Side-chain swaps in a minibinder against a WXG100 family protein

The target is a WXG100 family type VII secretion protein from Micrococcaceae, or possibly one domain of it. Its binding site runs along helices spanning roughly Thr16 to Arg85 and includes the loop residue Trp49. All structures and outcomes here are predicted by computation, and none has been measured.

Target sequence: MGNDVTEGIWGSAQRTGGELQQLTGRIAGCEGRVEQVLAGIRDTQLLTWESPAGRAYRDALSVQAAALRSAVRWLEDARQAVGRRAGEQVPLLPTGSGWPG

Starting binder, 89 residues: DDDDDDDDDLLEMISIFAAAPSDADKSEPFKNWLTIVEARIEALTLVIEAYRLLDRSDDSSDFDSTLEGFESQLKRAKKRRKVLRKALR

In silico complex, binder last:
């Protein structure tokens, strides 16, 4: 029974800060991967396919790429929201200028 | 809001490619589509996870309609992935 209150407080604070930092990093990684996918698709779209099927494919790919670019905007919005919340919800100061004690 | 616009477009494209005889490997166009859809699924999953976490951290902000919108889009994206994976078999 002893120490459970103190250990619970430390565990909760570490878990909250860790979740926010992990999520921000995962979002940034996903943005990078999505941009790589978009770059690869652009390279594919430069290839000429001289048929009605090829033109239909390129048109559809452009629509799908636009939908994926919307997802990049959503990821950025989410990252900003998480970052704002981390600044409000981090009682353990992330700045190194604080007292190390 | 029971529309299948995304599914209809995808099924039409699969039909166009299936009807075009070719010696070329037709899997590459569908692989590119699948790659885009899988990236979109990953992004939506993270966005939903982010807003669920923000909701859980006891902010007075209301994310319910935002989450419902993203969850609906994720469901549709997973349906497209299923259709594309079937087309690649």
């Amino acid at each position: 029974m002893g120490n459970d209150v103190t250990e619970g407080i430390w565990g909760s604070a570490q878990r909250t800060g860790g979740e926010l930092q992990q999520l921000t990093g995962r979002i940034a990684g996903c943005e990078g991967r999505v941009e790589q996918v978009l770059a690869g698709i652009r390279d594919t779209q430069l290839l000429t396919w001289e048929s009605p099927a090829g033109r239909a494919y390129r048109d559809a790919l452009s629509v799908q790429a636009a939908a994926l670019r919307s997802a990049v905007r959503w990821l950025e919005d989410a990252r900003q929201a998480v970052g704002r919340r981390a600044g409000e919800q981090v009682p353990l100061l992330p700045t190194g200028s604080g007292w190390p004690g | 809001d029971d529309d299948d616009d995304d599914d209809d477009d995808l099924l039409e494209m699969i039909s166009i490619f299936a009807a075009a005889p070719s010696d070329a490997d037709k899997s590459e166009p569908f692989k590119n589509w699948l790659t885009i859809v899988e990236a979109r699924i990953e992004a939506l999953t993270l966005v939903i996870e982010a807003y669920r976490l923000l909701d859980r951290s006891d902010d007075s902000s209301d994310f319910d309609s935002t989450l419902e919108g993203f969850e609906s889009q994720l469901k549709r994206a997973k349906k497209r992935r299923k259709v594309l994976r079937k087309a690649l078999r």

Every swap is in the binder. Each trial is built on and compared with the parent, the best design up to that point.

The first trial is Leu46→Phe/Leu54→Arg. Leu46 lies against target Arg26, Ile27 and Cys30, and Leu54 against target Ala81, Val82 and Arg85. As a result of the pair, predicted affinity holds, and the parent stays. Phe46 adds target Leu23, while Arg54 only grazes Arg85, so a gain and a loss may cancel.

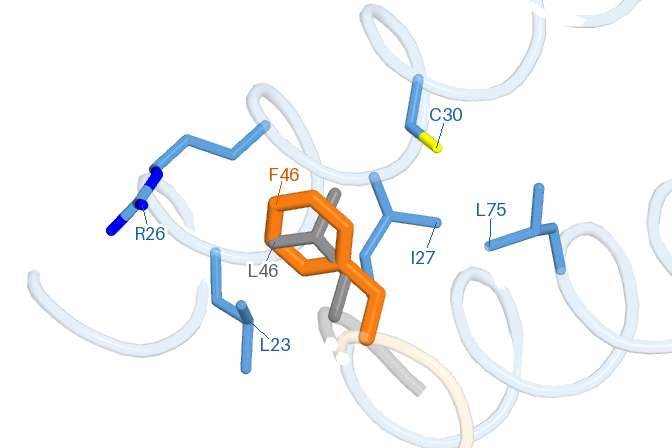
Leu46→Phe near target Leu23, Arg26, Ile27 and Cys30, with the old side chain gray, the new one orange and target residues blue. Only one of the repeated predictions is pictured each time, with dashes for its possible hydrogen bonds; some don't hold up in repeat predictions, and the text doesn't count them.

Met13→Trp changes a first-helix residue that rests on target Ala56 and Ala60. Predicted affinity is flat. The indole keeps both alanines and reaches target Tyr57, suggesting room for bulk but little reward for it.

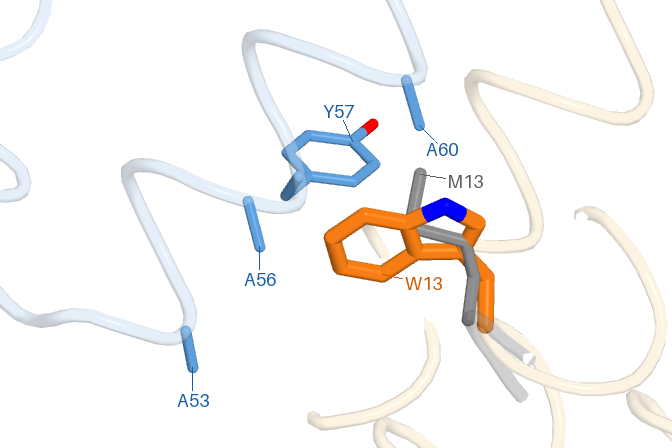
Met13→Trp near target Ala56, Tyr57 and Ala60.

Pro29→Ser alters a second-helix residue touching target Trp49 and Tyr57. The modelled interaction keeps the parent's strength. Serine retains only Tyr57, but binder Ala20 and Pro21 now meet Trp49, which may compensate.

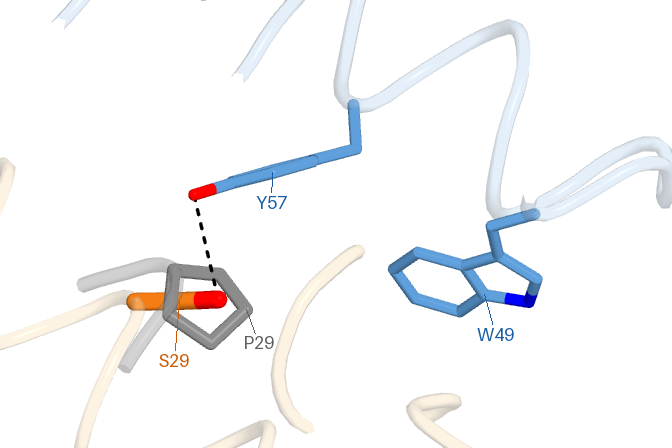
Pro29→Ser near target Trp49 and Tyr57.

Ile16→Ala shortens a side chain that contacts target Ala53. The variant is predicted to rank alongside the parent. Alanine has no lasting target contact, so this small nonpolar patch seems to contribute little.

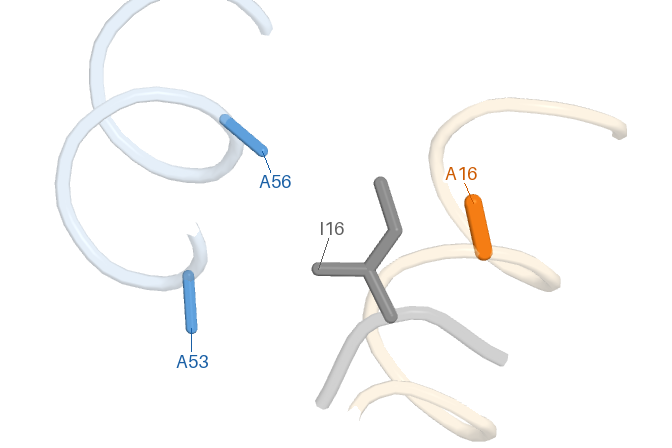
Ile16→Ala near target Ala53 and Ala56.

Leu54→Phe/Phe63→Leu changes the leucine on target Ala81, Val82 and Arg85 and a loop residue with no stable target contact. The prediction places it level with the parent. Phe54 covers the same three residues but loses the backbone hydrogen bond to Arg85, and Leu63 stays off the target. The ring apparently fits without adding anything.

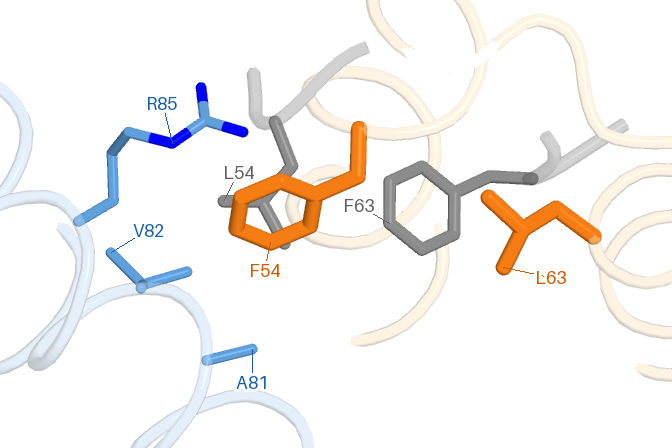
Leu54→Phe/Phe63→Leu near target Ala81, Val82 and Arg85.

Phe63→Trp enlarges that same noncontacting loop residue. Expected affinity is unchanged. Tryptophan also makes no lasting contact, consistent with a position outside the interface.

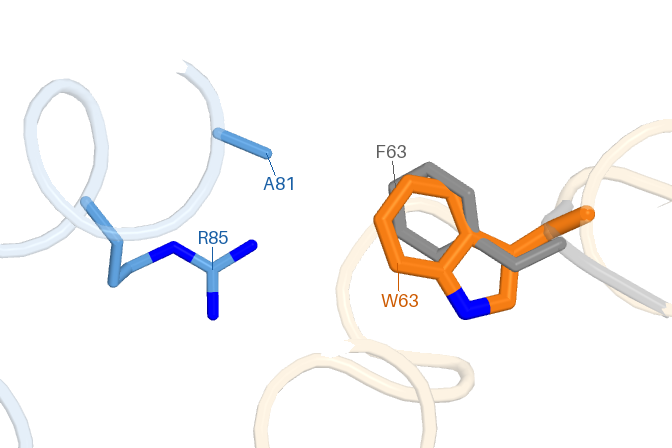
Phe63→Trp with target Ala81 and Arg85.

Leu46→Tyr/Val47→Leu changes neighbors in the second helix. Leu46 touches target Arg26, Ile27 and Cys30, and Val47 touches target Trp74 and Leu75. Predicted affinity goes up, and this variant becomes the parent. Tyr46 trades Ile27 for target Leu23, while Leu47 keeps both of valine's partners. Leucine's longer reach and greater helix propensity may help, but the trial does not separate the two swaps.

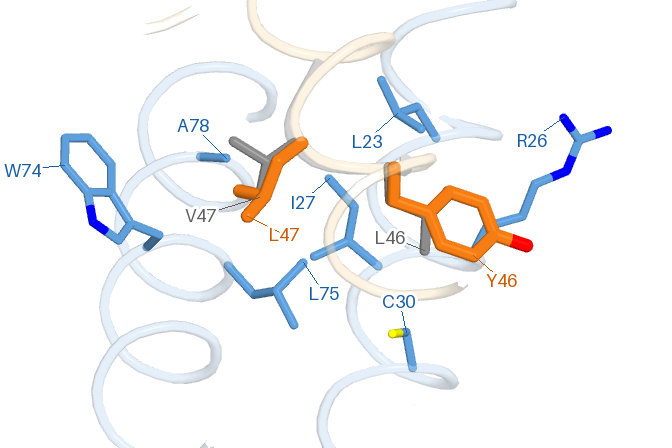
Leu46→Tyr/Val47→Leu near target Leu23, Arg26, Ile27, Cys30, Trp74 and Leu75.

Next is Asn32→Ile/Ile36→Val. Asn32 only brushes target Thr44 and Tyr57, whereas Ile36 sits among target Val37, Ile41, Gln64 and Leu68. The computed interaction is about as strong as the parent's. Valine keeps all four partners and Ile32 remains marginal, so position 36 appears able to spare a carbon.

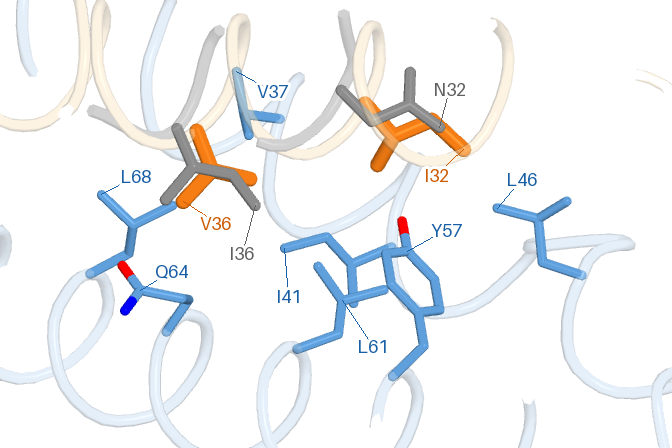
Asn32→Ile/Ile36→Val near target Val37, Ile41, Tyr57, Leu61, Gln64 and Leu68.

Asp58→Phe/Asp59→Phe replaces two loop acids that, in this parent, make only slight contact with target Arg85. As a binder, the variant is expected to rank with the parent. Phe58 lies along target Arg84 and Arg85, and Phe59 meets target Ala81. Nonpolar contact at this edge may merely offset the lost charge attraction.

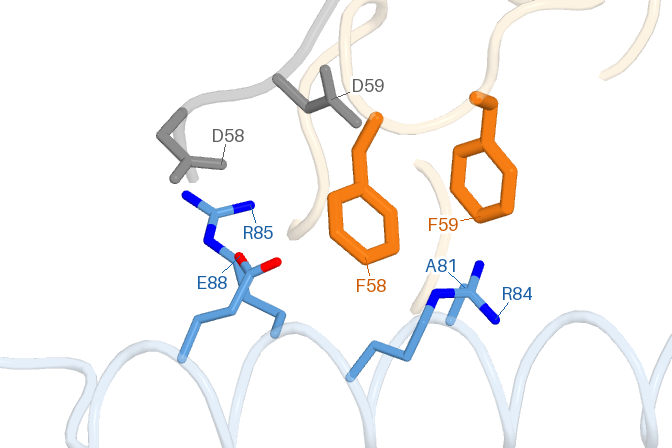
Asp58→Phe/Asp59→Phe near target Ala81, Arg84 and Arg85, with the old binder superimposed on the new pose.

Pro29→Tyr/Ala50→Met enlarges two residues. Pro29 contacts target Tyr57, including through a backbone hydrogen bond, and Ala50 is just within reach of target Leu23, Ile27, Ala78 and Val82. The prediction puts the pair below the parent, and it is dropped. Tyr29 adds target Leu47 and Trp49, Met50 presses against all four of alanine's neighbors, and the first helix's contacts shift. Methionine may crowd a closely fitted spot, although either swap could be responsible.

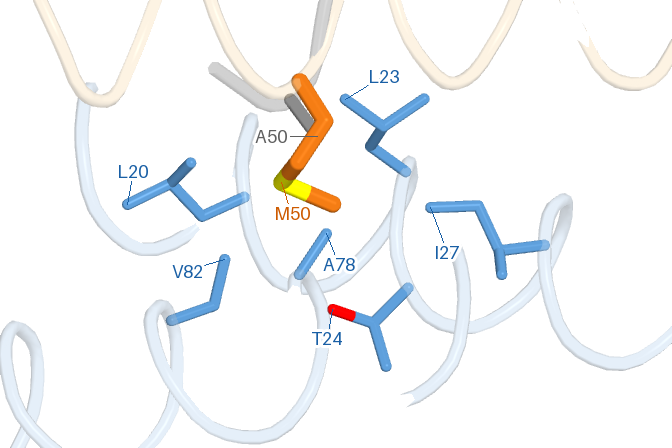
Ala50→Met near target Leu23, Ile27, Ala78 and Val82.

Trp33→Met replaces a second-helix ring lying on target Tyr57, Ala60 and Gln64. With this swap, predicted affinity increases, and the variant becomes the parent. Methionine keeps Tyr57 and Ala60 and reaches target Leu61. Binder Asn32 gains a hydrogen bond to Tyr57 as Pro29 loses one, and binder Asp9 and Ile16 meet target Val63 and Pro52, respectively. A slim, flexible chain probably settles against this nonpolar surface better than the rigid indole.

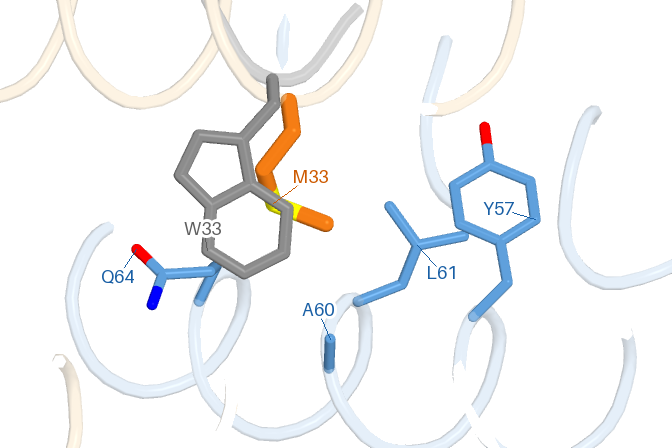
Trp33→Met near target Tyr57, Ala60, Leu61 and Gln64.

In Ile36→Thr/Ser57→Val, the isoleucine contacts target Val37, Ile41 and Gln64, and the serine, at the end of the second helix, hydrogen-bonds to target Arg85. The affinity prediction moves up, making this the new parent. Thr36 keeps the same partners, while Val57 gives up the hydrogen bond and only skims target Thr16. Binder Ala39 gains target Val37, and binder Gln73 replaces Thr66 on target Trp74. These contacts do not clearly explain the gain or assign it to either swap.

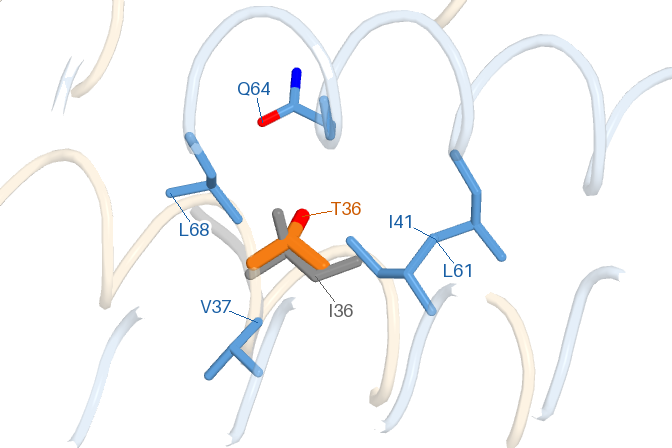
Ile36→Thr near target Val37, Ile41, Leu61 and Gln64.

Glu42→Ala removes a side chain that touches target Cys30 and forms a salt bridge with target Arg33. The modelled interaction retains the parent's strength. Alanine scarcely reaches Cys30 and cannot pair with Arg33. The bridge seems dispensable, perhaps because water competes for both charges.

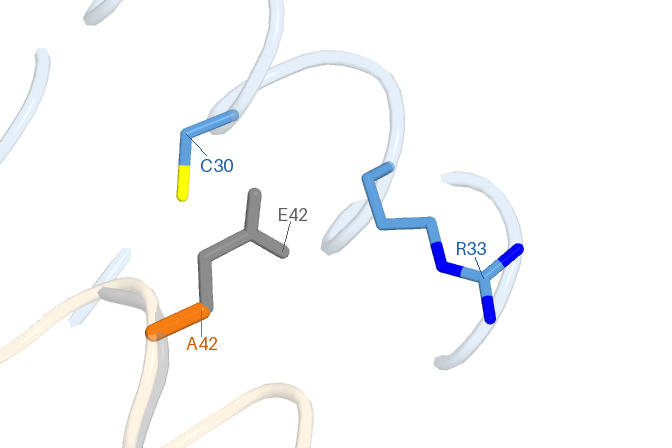
Glu42→Ala near target Cys30 and Arg33.

Leu54→Trp revisits the residue on target Ala81, Val82 and Arg85. The variant is predicted to rank below the parent and is discarded. Tryptophan keeps only Ala81, and binder Thr36 and Gln73 lose target Gln64 and Trp74, respectively. Its rigid double ring may disturb the helix's seating in a way that the smaller phenylalanine and flexible arginine, both tolerated in paired swaps, do not.

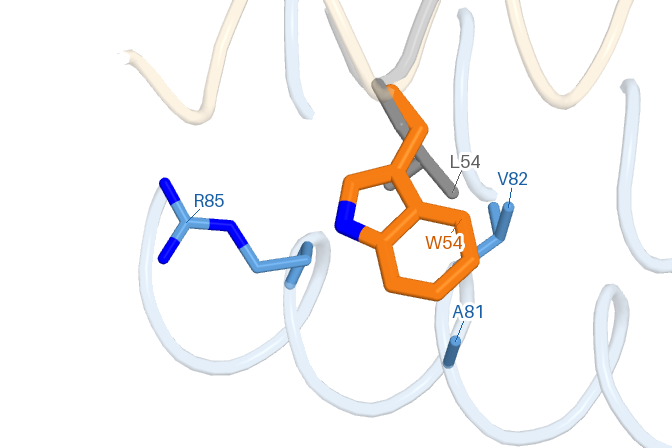
Leu54→Trp near target Ala81, Val82 and Arg85.

Leu53→Lys puts a charge at a position touching target Glu19 and Leu20. The computed result is level with the parent. Lysine lies against target Leu20 and Leu23 without forming a salt bridge to Glu19, so its hydrocarbon stem probably stands in for leucine.

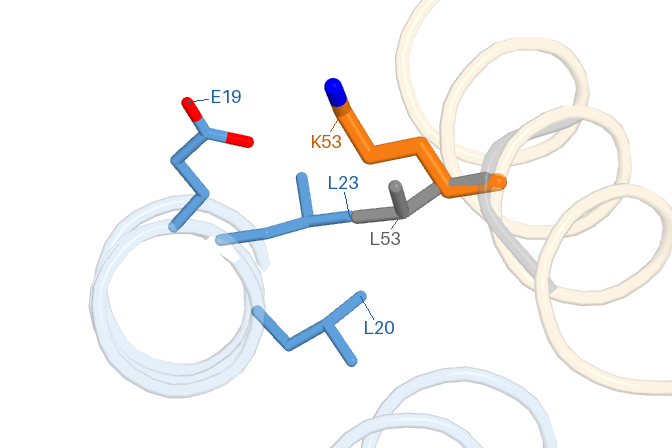
Leu53→Lys near target Glu19, Leu20 and Leu23.

Asp6→Gln/Tyr46→Leu changes a first-helix residue with no stable target contact and reverts the tyrosine on target Arg26 and Cys30. Predicted affinity holds. Gln6 reaches target Val63, and Leu46 adds target Leu23 and Ile27. Unless Gln6 masks a loss, tyrosine is unnecessary here, which hints that Leu47 mattered more in the earlier pair.

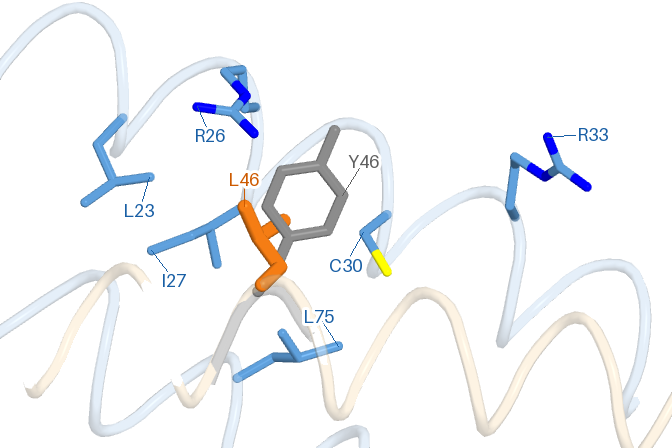
Tyr46→Leu near target Leu23, Arg26, Ile27 and Cys30.

Pro29→Tyr/Gln73→Arg alters the proline on target Trp49 and Tyr57 and a third-helix residue on target Trp74. Expected affinity stays flat. Both new residues keep those partners, and Tyr29 makes a backbone hydrogen bond to Tyr57 as binder Asn32 loses its own bond there. Tolerance of Tyr29 points to Met50 as the earlier liability, though the parent and the accompanying swap differ.

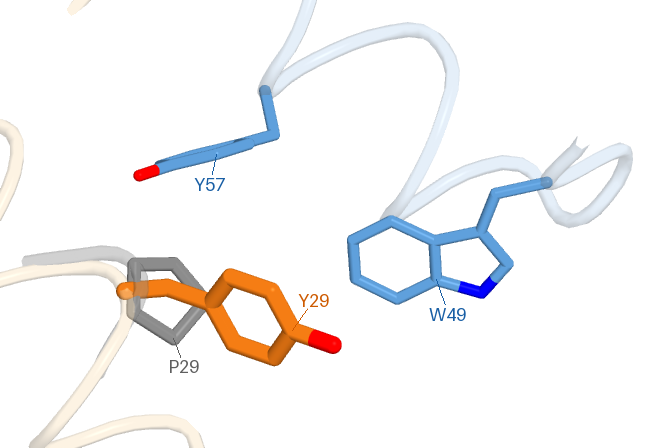
Pro29→Tyr near target Trp49 and Tyr57.

The best design overall comes from the Ile36→Thr/Ser57→Val trial and also carries Trp33→Met, Leu46→Tyr and Val47→Leu. It is predicted to bind far better than the starting design, and its interface is modelled with confidence.

Final binder: DDDDDDDDDLLEMISIFAAAPSDADKSEPFKNMLTTVEARIEALTYLIEAYRLLDRVDDSSDFDSTLEGFESQLKRAKKRRKVLRKALR

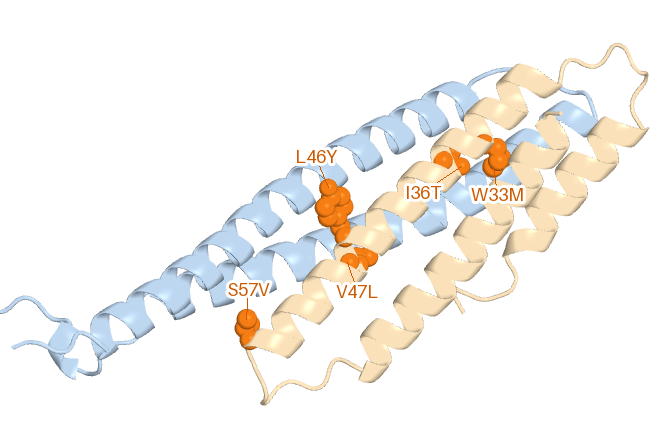
The final complex, with the target pale blue, the binder pale orange and side chains that differ from the start as orange spheres.

For this target, the predictions favor a long binder helix presenting mostly medium-sized nonpolar side chains. Position 33 has the clearest preference, for flexible methionine over tryptophan against target Tyr57, Ala60 and Leu61. Leucine suits position 47 on target Trp74 and Leu75, and threonine suits position 36 beside target Val37, Ile41 and Gln64, along with valine at 57, although these gains come only from paired swaps. Position 46 accepts leucine or a single aromatic ring against target Arg26 and Cys30, and leucine is sufficient at 54 on target Ala81, Val82 and Arg85.

The predictions argue against tryptophan at binder positions 33 and 54 and, less firmly, against enlarging Ala50 to methionine. They are largely indifferent to the swaps tried at 13, 16, 53 and the loop positions 58, 59 and 63, and to the salt bridge from Glu42. Overall, they favor side chains that fit the central helical surface over added bulk or extra contacts at its edges.